# Designing a minibinder against an Rrf2 family transcriptional regulator

Target, an Rrf2 family regulator from Eubacteriales: MKISAKGKYGLAAMIFIAQQPADECITVLRISETLDISKIYLEQVFALLKKAELVISIKGSSGGYRLSKQSKEITAFDILNAVDVSLFETTDKNISDKASYISKALDEILWKEFDNTIVKYFTGITLYELADASSKNQAGKEIMYYI

Starting binder, 82 residues: SAEEFDREVRRALEEFIAKAAAGEYTQKDFNDAAQISLLVKESPPDAFSDAVKEAFRRALEVILRLVASGQGSSPTVRELVQ

Here is the predicted structure of the unmutated complex.
């Protein structure tokens, strides 16, 4: 299983927003400059995040994006499922109608449990936890600079 | 709109190709082109027009040639070749 660049950039963008004061709207340009991600690429990422209702766009001179709800209510699964559509798609890998007994055994024992485990893993990680860890790492770097 | 975004992607890739041919691209231009190319590569086969797919093919050739000659680098290039 590989997480695409959309998945990685979606997670990074959401973590960055979650690290900012909750009342602050963040522009795509600021995210692009801070994370060194193409503005065009981020436009697509934010279109997907907005469609999934994970962010709200705010118009005006103080506009941008903010979280639609608290970071504790947003999971890594929510973000990845929004931007990396194929990552969690279950594809029936039927071999043939004649080999359905083999496909069924694979689904029952292997694929179903694997898929459930992956969803459970990502659902168990909140945006809050990720943002908190990112902030602590950032603070640790600043302390090292002043020592 | 989807049509506006398709044209924006195509234009960005074609602009990079022209800048590279003229020797007038920046590191930001290179990084952006690599990431936009990766966006196209990661998208479903029918997400972009044939014009974007052709621009992507041409831009990828330019990016890889610049990397091979020591004239370009980006963390994104590794993902483009996978």

The site centres on target residues 36 to 44, where a loop runs into a helix, and includes Ala5, Lys6 and Lys8 near the target's N-terminus. The binder meets it mainly through its second helix, helped by its first and fourth. All structures and binding effects here are computed predictions, not measurements.

Each step modifies the best design so far and is compared with it. Residues belong to the binder unless labelled as the target's.

## 1. Positions 8, 32, 42 and 79

This step puts phenylalanine in place of Glu8, glycine in place of Asp32, arginine in place of Glu42 and leucine in place of Glu79. Glu8 rests on target Ile40 and Asp32 on target Ser38. Glu42 hydrogen-bonds to target Tyr41 and the Ala5 backbone, and Glu79 forms a salt bridge with target Lys8.

Predicted binding is greatly diminished, and the variant is dropped. No reliable complex emerges, so the loss cannot be traced to any one of the removed acids.

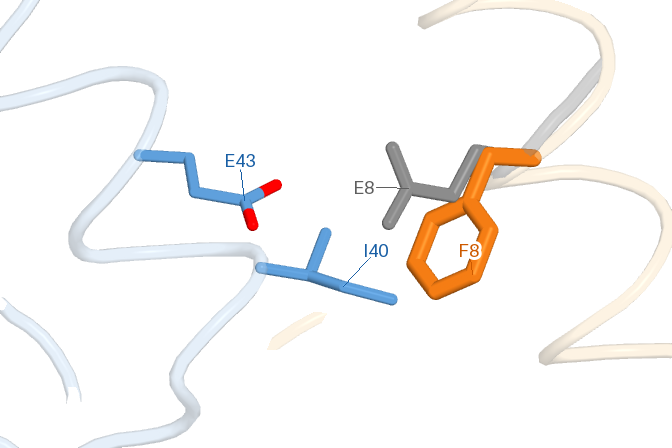
Phenylalanine in place of Glu8, overlaid on the earlier pose near target Ile40 and Glu43, with the old side chain gray, the new one orange and target residues blue. The close-ups each come from a single predicted structure, whose polar contacts are dashed; the description keeps to bonds found in a majority of the models.

## 2. Position 5

The first helix takes tyrosine in place of Phe5, which packs against target Ile40 and Gln44.

The model expects binding to rise, and tyrosine is kept. The ring retains its packing, while the added hydroxyl hydrogen-bonds to the backbone of target Ile40, the likely source of the gain.

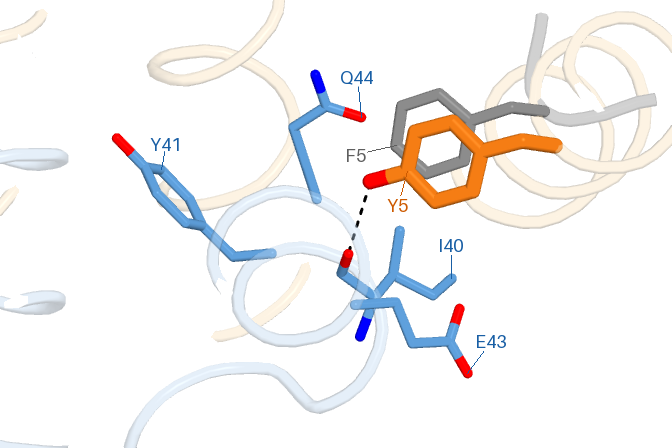
Tyrosine in place of Phe5, with target Ile40, Tyr41, Glu43 and Gln44.

## 3. Positions 8, 12, 38 and 42

The substitutions are valine in place of Glu8, asparagine in place of Ala12, phenylalanine in place of Leu38 and histidine in place of Glu42. Glu8 and, faintly, Ala12 touch target Ile40, while Leu38 and Glu42 lie against target Ala5.

Binding-wise, the variant is predicted to be severely impaired and is set aside. Its placement is uncertain. Crowding near target Ala5 and loss of Glu42's hydrogen bonds are both plausible causes.

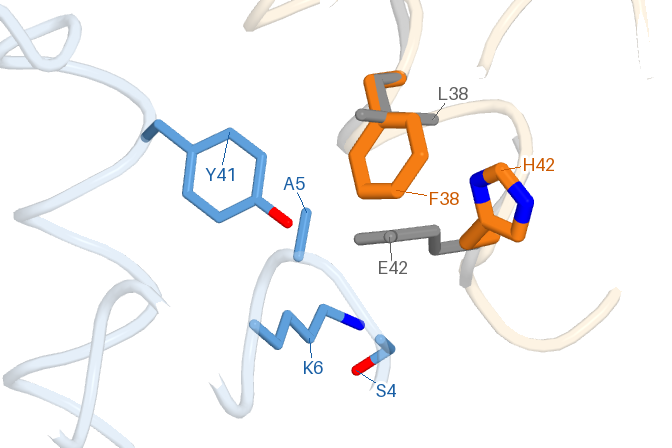
Histidine in place of Glu42 and phenylalanine in place of Leu38, overlaid on the earlier pose near target Ala5 and Tyr41.

## 4. Positions 8, 25, 41 and 43

Here the binder carries lysine in place of Glu8, phenylalanine in place of Tyr25, arginine in place of Lys41 and asparagine in place of Ser43. Glu8 sits near the like-charged target Glu43, Ser43 now only grazes target Lys6, and the other two make no lasting contact.

Modelled binding is enhanced, and all four carry forward. Lys8 packs on target Ile40 and forms a salt bridge with target Glu43, and Asn43 hydrogen-bonds to target Gln44, although Glu42 stops packing on target Ala5. Turning repulsion into attraction probably helps, but its share is not isolated.

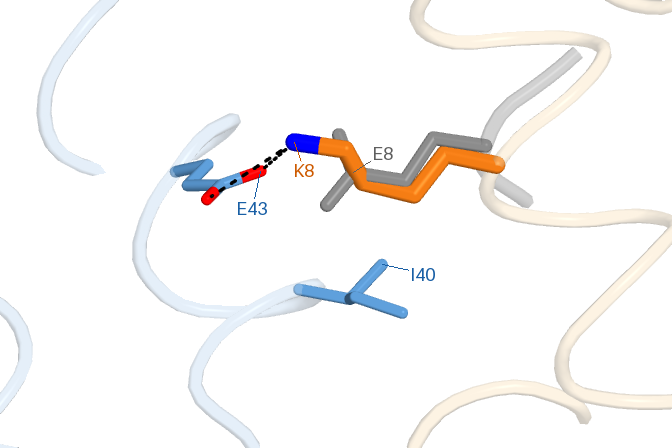
Lysine in place of Glu8, with target Ile40 and Glu43.

## 5. Positions 5, 32, 39 and 79

This variant has glutamine in place of Tyr5, glutamate in place of Asp32, tyrosine in place of Leu39 and glutamine in place of Glu79. The old residues touch, respectively, target Ile40 and Gln44, target Ser38, target Tyr41 and Gln44, and target Lys8.

The model expects binding to fall sharply, so none is kept. Tyr39 packs much as leucine did and Glu32 gains a hydrogen bond to target Ser38, but Gln5 only brushes target Gln44. The salt bridge at 79 and Asn43's hydrogen bond also disappear, and these losses seem to outweigh the gain.

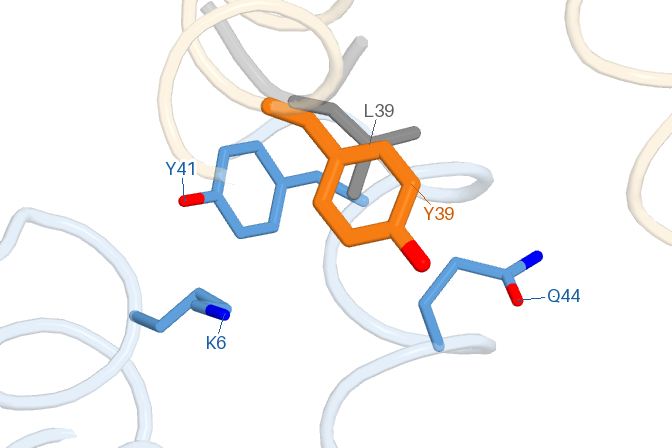
Tyrosine in place of Leu39, with target Lys6, Tyr41 and Gln44.

## 6. Positions 5, 36 and 42

The step tries phenylalanine in place of Tyr5, lysine in place of Ile36 and glutamine in place of Glu42. Tyr5 and Ile36 both cover target Ile40, and Glu42 bonds to target Ala5 and Tyr41.

Computed binding is badly impaired, with no dependable pose, and the variant is discarded. A charge beside the hydrophobic target Ile40 may be costly, as may neutralising Glu42.

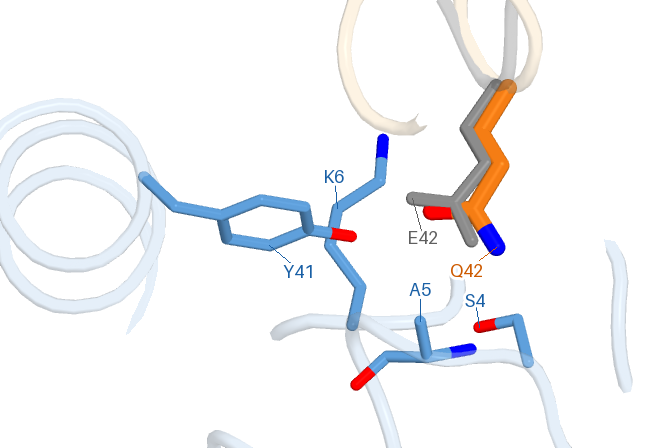
Glutamine in place of Glu42, overlaid on the earlier pose near target Ala5, Lys6 and Tyr41.

## 7. Positions 5, 10, 17 and 63

Phenylalanine in place of Tyr5 comes with leucine in place of each of Arg10, Ile17 and Ile63. Only Tyr5 is in steady contact, at target Ile40 and Gln44.

Predicted binding is diminished, and the best design so far stands. Phe5 still packs but cannot bond to the target backbone, which fits step 2 in reverse. Lys8 also slips off target Ile40.

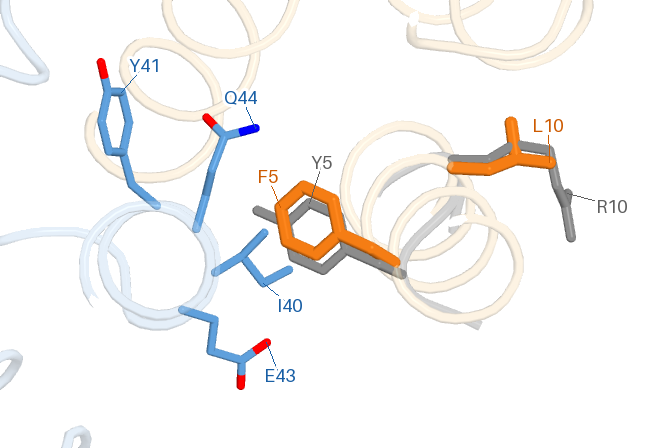
Phenylalanine in place of Tyr5 and leucine in place of Arg10, with target Ile40 and Gln44.

## 8. Positions 35, 42 and 79

The binder receives glutamate in place of Gln35, asparagine in place of Glu42 and glutamine in place of Glu79. Gln35 hydrogen-bonds to target Tyr9 and the backbone of target Asp36 and Ser38. The glutamates hold target Ala5, Tyr41 and Lys8.

The model expects binding to fall steeply and cannot place the variant confidently, so it is dropped. Several polar anchors change together, and any could be responsible.

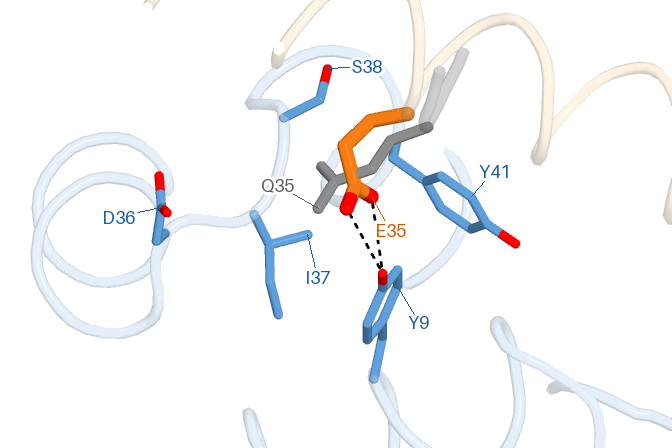
Glutamate in place of Gln35, with target Tyr9, Asp36, Ile37 and Ser38.

## 9. Positions 5, 17, 43 and 74

This step combines phenylalanine in place of Tyr5, leucine in place of Ile17, serine in place of Asn43 and glutamine in place of Ser74. Tyr5 bonds to target Ile40 and Asn43 to target Gln44, while the others have no regular partner.

Binding-wise, the variant is predicted to be impaired and is not kept. Ser43 bonds to target Lys6 instead and Glu42 regains its packing on target Ala5, apparently too little to offset the missing bonds.

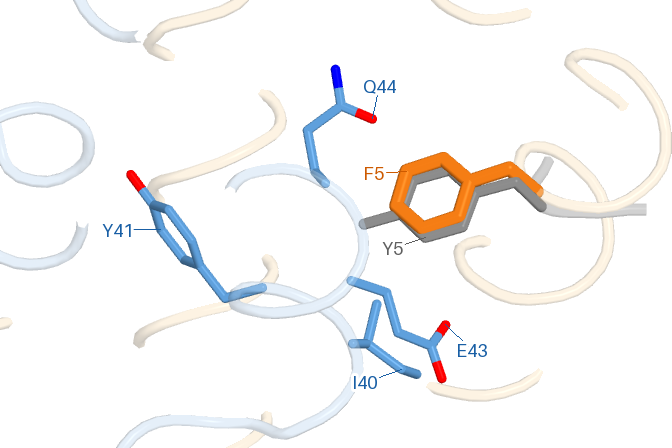
Phenylalanine in place of Tyr5, with target Ile40, Tyr41, Glu43 and Gln44.

## 10. Positions 5, 8, 12 and 43

The substitutions are histidine in place of Tyr5, tyrosine in place of Lys8, tryptophan in place of Ala12 and serine in place of Asn43. The first three border target Ile40, with Lys8 also pairing with target Glu43. Asn43 bonds to target Gln44.

Modelled binding is greatly diminished, with no convincing pose, and the variant is set aside. The bulky new rings may overfill the space around target Ile40, and tyrosine cannot supply the salt bridge.

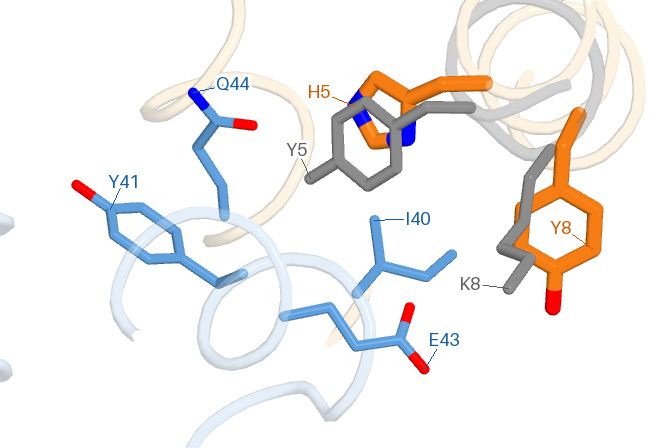
Histidine in place of Tyr5 and tyrosine in place of Lys8, overlaid on the earlier pose near target Ile40 and Glu43.

## 11. Position 32

The second helix takes leucine in place of Asp32, which packs against target Ser38.

The model expects binding to fall a long way, so aspartate stays. Leucine still touches target Ser38, but the binder shifts and Lys8 leaves target Ile40. Since variants with glycine or glutamate also fare poorly, this spot may need both aspartate's short reach and its charge.

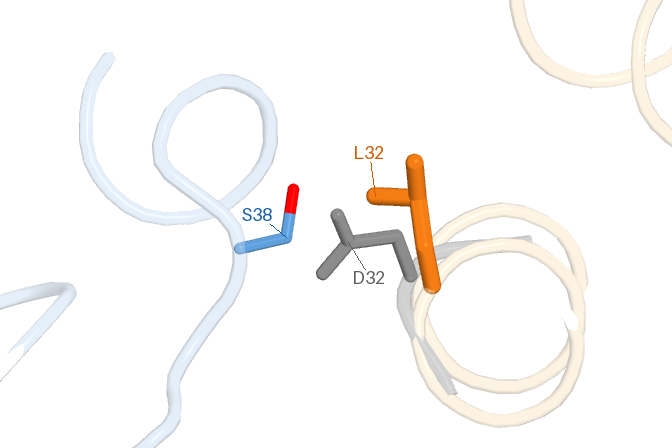
Leucine in place of Asp32, with target Ser38.

## 12. Position 35

The only substitution is lysine in place of Gln35, which packs on target Ile37 and Ser38 and bonds to that loop's backbone and to target Tyr9.

Computed binding is severely impaired, no trustworthy pose is found, and glutamine stays. Its amide both donates and accepts hydrogen bonds, which probably suits the exposed backbone, whereas lysine can only donate.

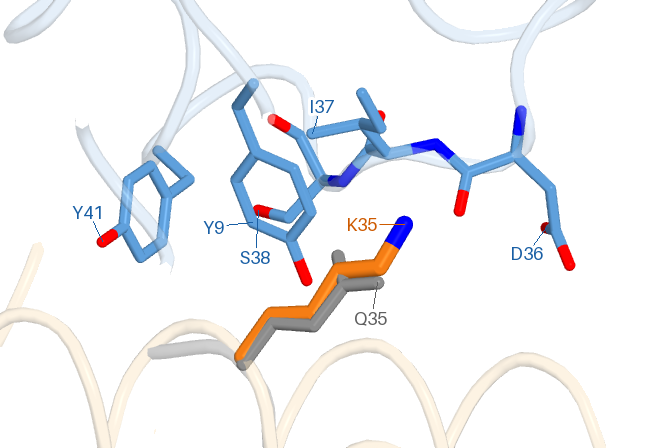
Lysine in place of Gln35, overlaid on the earlier pose near target Tyr9, Asp36, Ile37 and Ser38.

## 13. Positions 27, 56 and 67

This variant has glutamate in place of Gln27 in the second helix, plus tyrosine in place of Phe56 and alanine in place of Val67 in the third. None of the old residues steadily touches the target.

Predicted binding is enhanced, and all three carry forward. The new residues make no lasting contact either. Glu42 again packs on target Ala5, but the contacts do not really explain the gain.

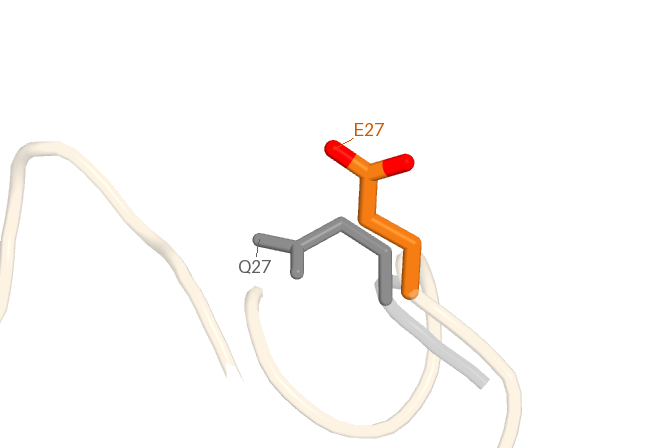
Glutamate in place of Gln27, with no target residue close enough to draw.

## 14. Positions 8, 43 and 56

The step restores glutamate in place of Lys8, serine in place of Asn43 and phenylalanine in place of Tyr56. Lys8 pairs with target Glu43, Asn43 bonds to target Gln44, and Tyr56 has no steady partner.

The model expects binding to fall, and the reversions are dropped. Glu8 packs on target Ile40 but again faces the negative target Glu43, while Ser43 bonds to target Lys6. This agrees with step 4, again without separating positions 8 and 43.

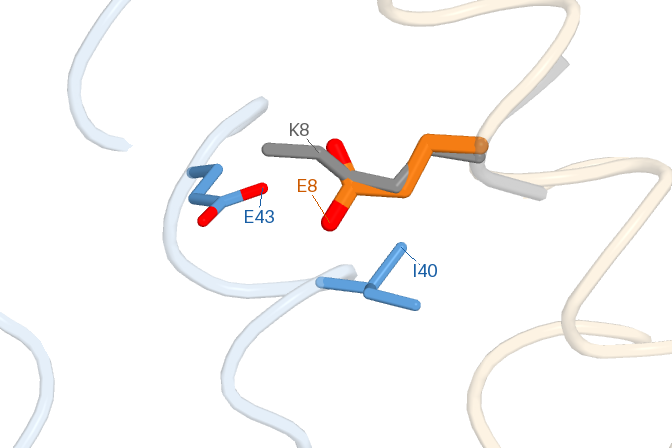
Glutamate in place of Lys8, with target Ile40 and Glu43.

## 15. Position 5

The binder takes methionine in place of Tyr5, which packs on target Ile40 and Gln44 and bonds to the former's backbone.

Binding-wise, the variant is predicted to be impaired, so tyrosine stays. Methionine settles against target Glu43 and Gln44 and gives up target Ile40, suggesting that hydrophobic bulk cannot replace the ring and hydroxyl.

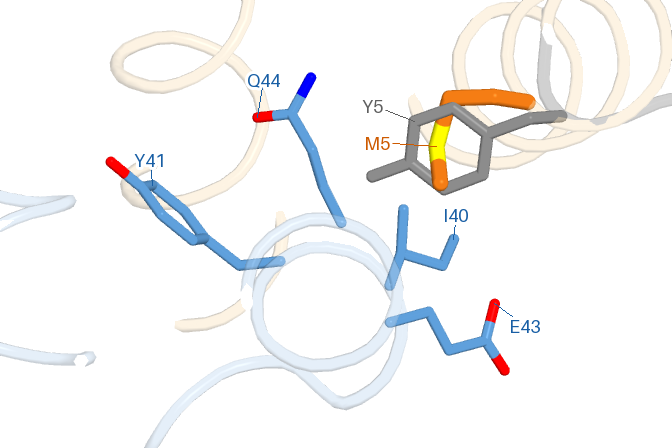
Methionine in place of Tyr5, with target Ile40, Tyr41, Glu43 and Gln44.

## 16. Positions 32, 35, 79 and 82

The substitutions are threonine in place of Asp32, glutamate in place of Gln35, valine in place of Glu79 and serine in place of Gln82. The first two contact the target loop around Ser38, Glu79 pairs with target Lys8, and Gln82 bonds to target Lys2.

Modelled binding is greatly diminished, and none is kept. Glu35 bonds to target Tyr9 and Ser38, but both it and Asn31 lose the target Asp36 backbone. Charged glutamate cannot donate a hydrogen bond, which may contribute. Thr32 and Ser82 only graze their partners, and Val79 has none.

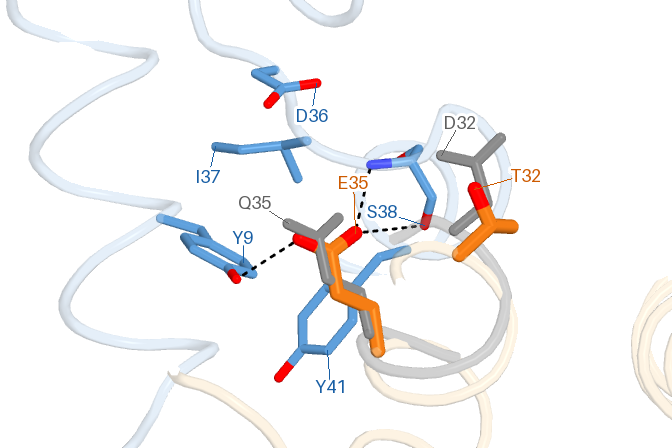
Glutamate in place of Gln35 and threonine in place of Asp32, with target Tyr9, Asp36 and Ser38.

## 17. Positions 32, 42 and 48

This step tries leucine in place of Asp32, glutamine in place of Glu42 and aspartate in place of Phe48. Asp32 meets target Ser38, Glu42 holds target Ala5 and Tyr41, and Phe48 brushes target Gln44.

The model expects binding to fall heavily, with no settled pose, and the variant is discarded. Leu32 alone is very costly in step 11, so little can be concluded about the other two.

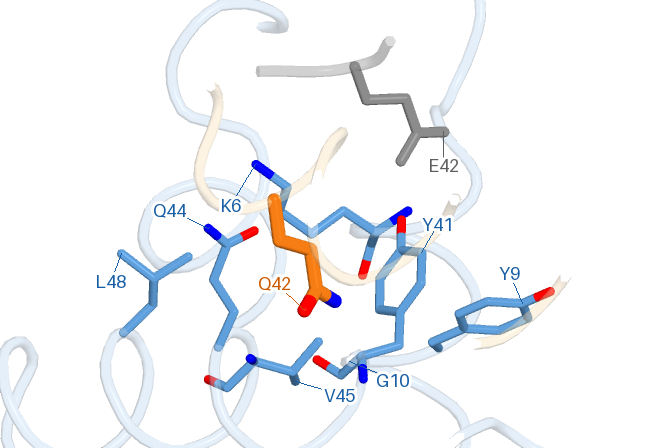
Glutamine in place of Glu42, overlaid on the earlier pose near target Lys6, Tyr9 and Tyr41.

## 18. Positions 5, 14, 50 and 63

The variant carries phenylalanine in place of Tyr5, glutamine in place of Glu14, glutamate in place of Asp50 and methionine in place of Ile63. Only Tyr5 steadily touches the target, at Ile40 and Gln44.

Computed binding is impaired, and the variant is not kept. Phe5 again packs without the backbone bond, a likely contributor, and Asn31 and Asp32 lose their contacts with the target loop.

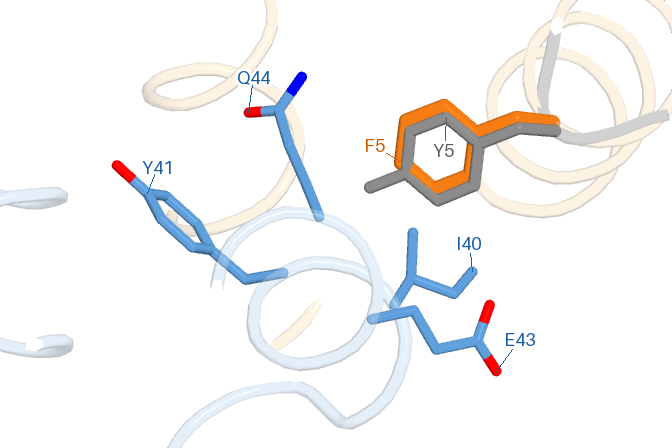
Phenylalanine in place of Tyr5, with target Ile40, Tyr41, Glu43 and Gln44.

## The resulting design

The best design overall comes from step 13 and includes the substitutions of steps 2 and 4. It is predicted to bind far better than the starting binder, with a confidently modelled interface.

Final binder: SAEEYDRKVRRALEEFIAKAAAGEFTEKDFNDAAQISLLVRENPPDAFSDAVKEAYRRALEVILRLAASGQGSSPTVRELVQ

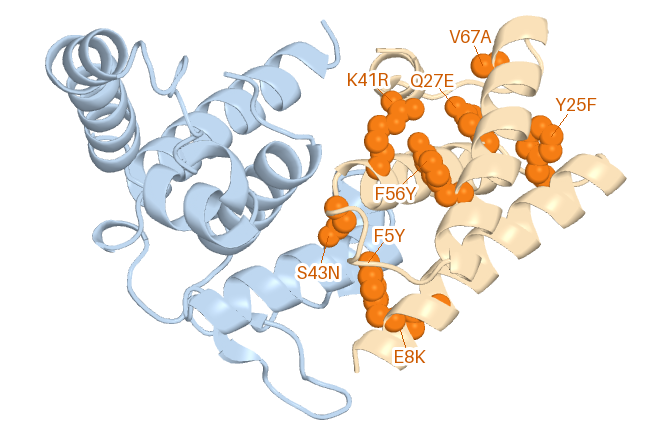
The final complex, with the target pale blue, the binder pale orange and side chains that differ from the start as orange spheres.

## What the target wants

The predictions favor tyrosine at binder position 5, packing on target Ile40 and Gln44 while bonding to the backbone. At the target loop from Asp36 to Ser38, they favor glutamine at 35 and aspartate at 32, alongside Asn31. Single substitutions support positions 5, 32 and 35 directly.

Evidence elsewhere comes from combined substitutions. It favors lysine at 8 opposite target Glu43, asparagine at 43 for target Gln44, glutamate at 42 for target Ala5 and Tyr41, and glutamate at 79 opposite target Lys8. Ile36, Leu38 and Leu39 supply aliphatic packing, and Gln82 reaches target Lys2.

The predictions argue against losing the hydroxyl at 5, putting a charge at 35 or a hydrophobic residue at 32, and placing an acid opposite target Glu43. Replacing Glu42 also looks risky: it is never tested alone, but every variant without it lacks a reliable pose.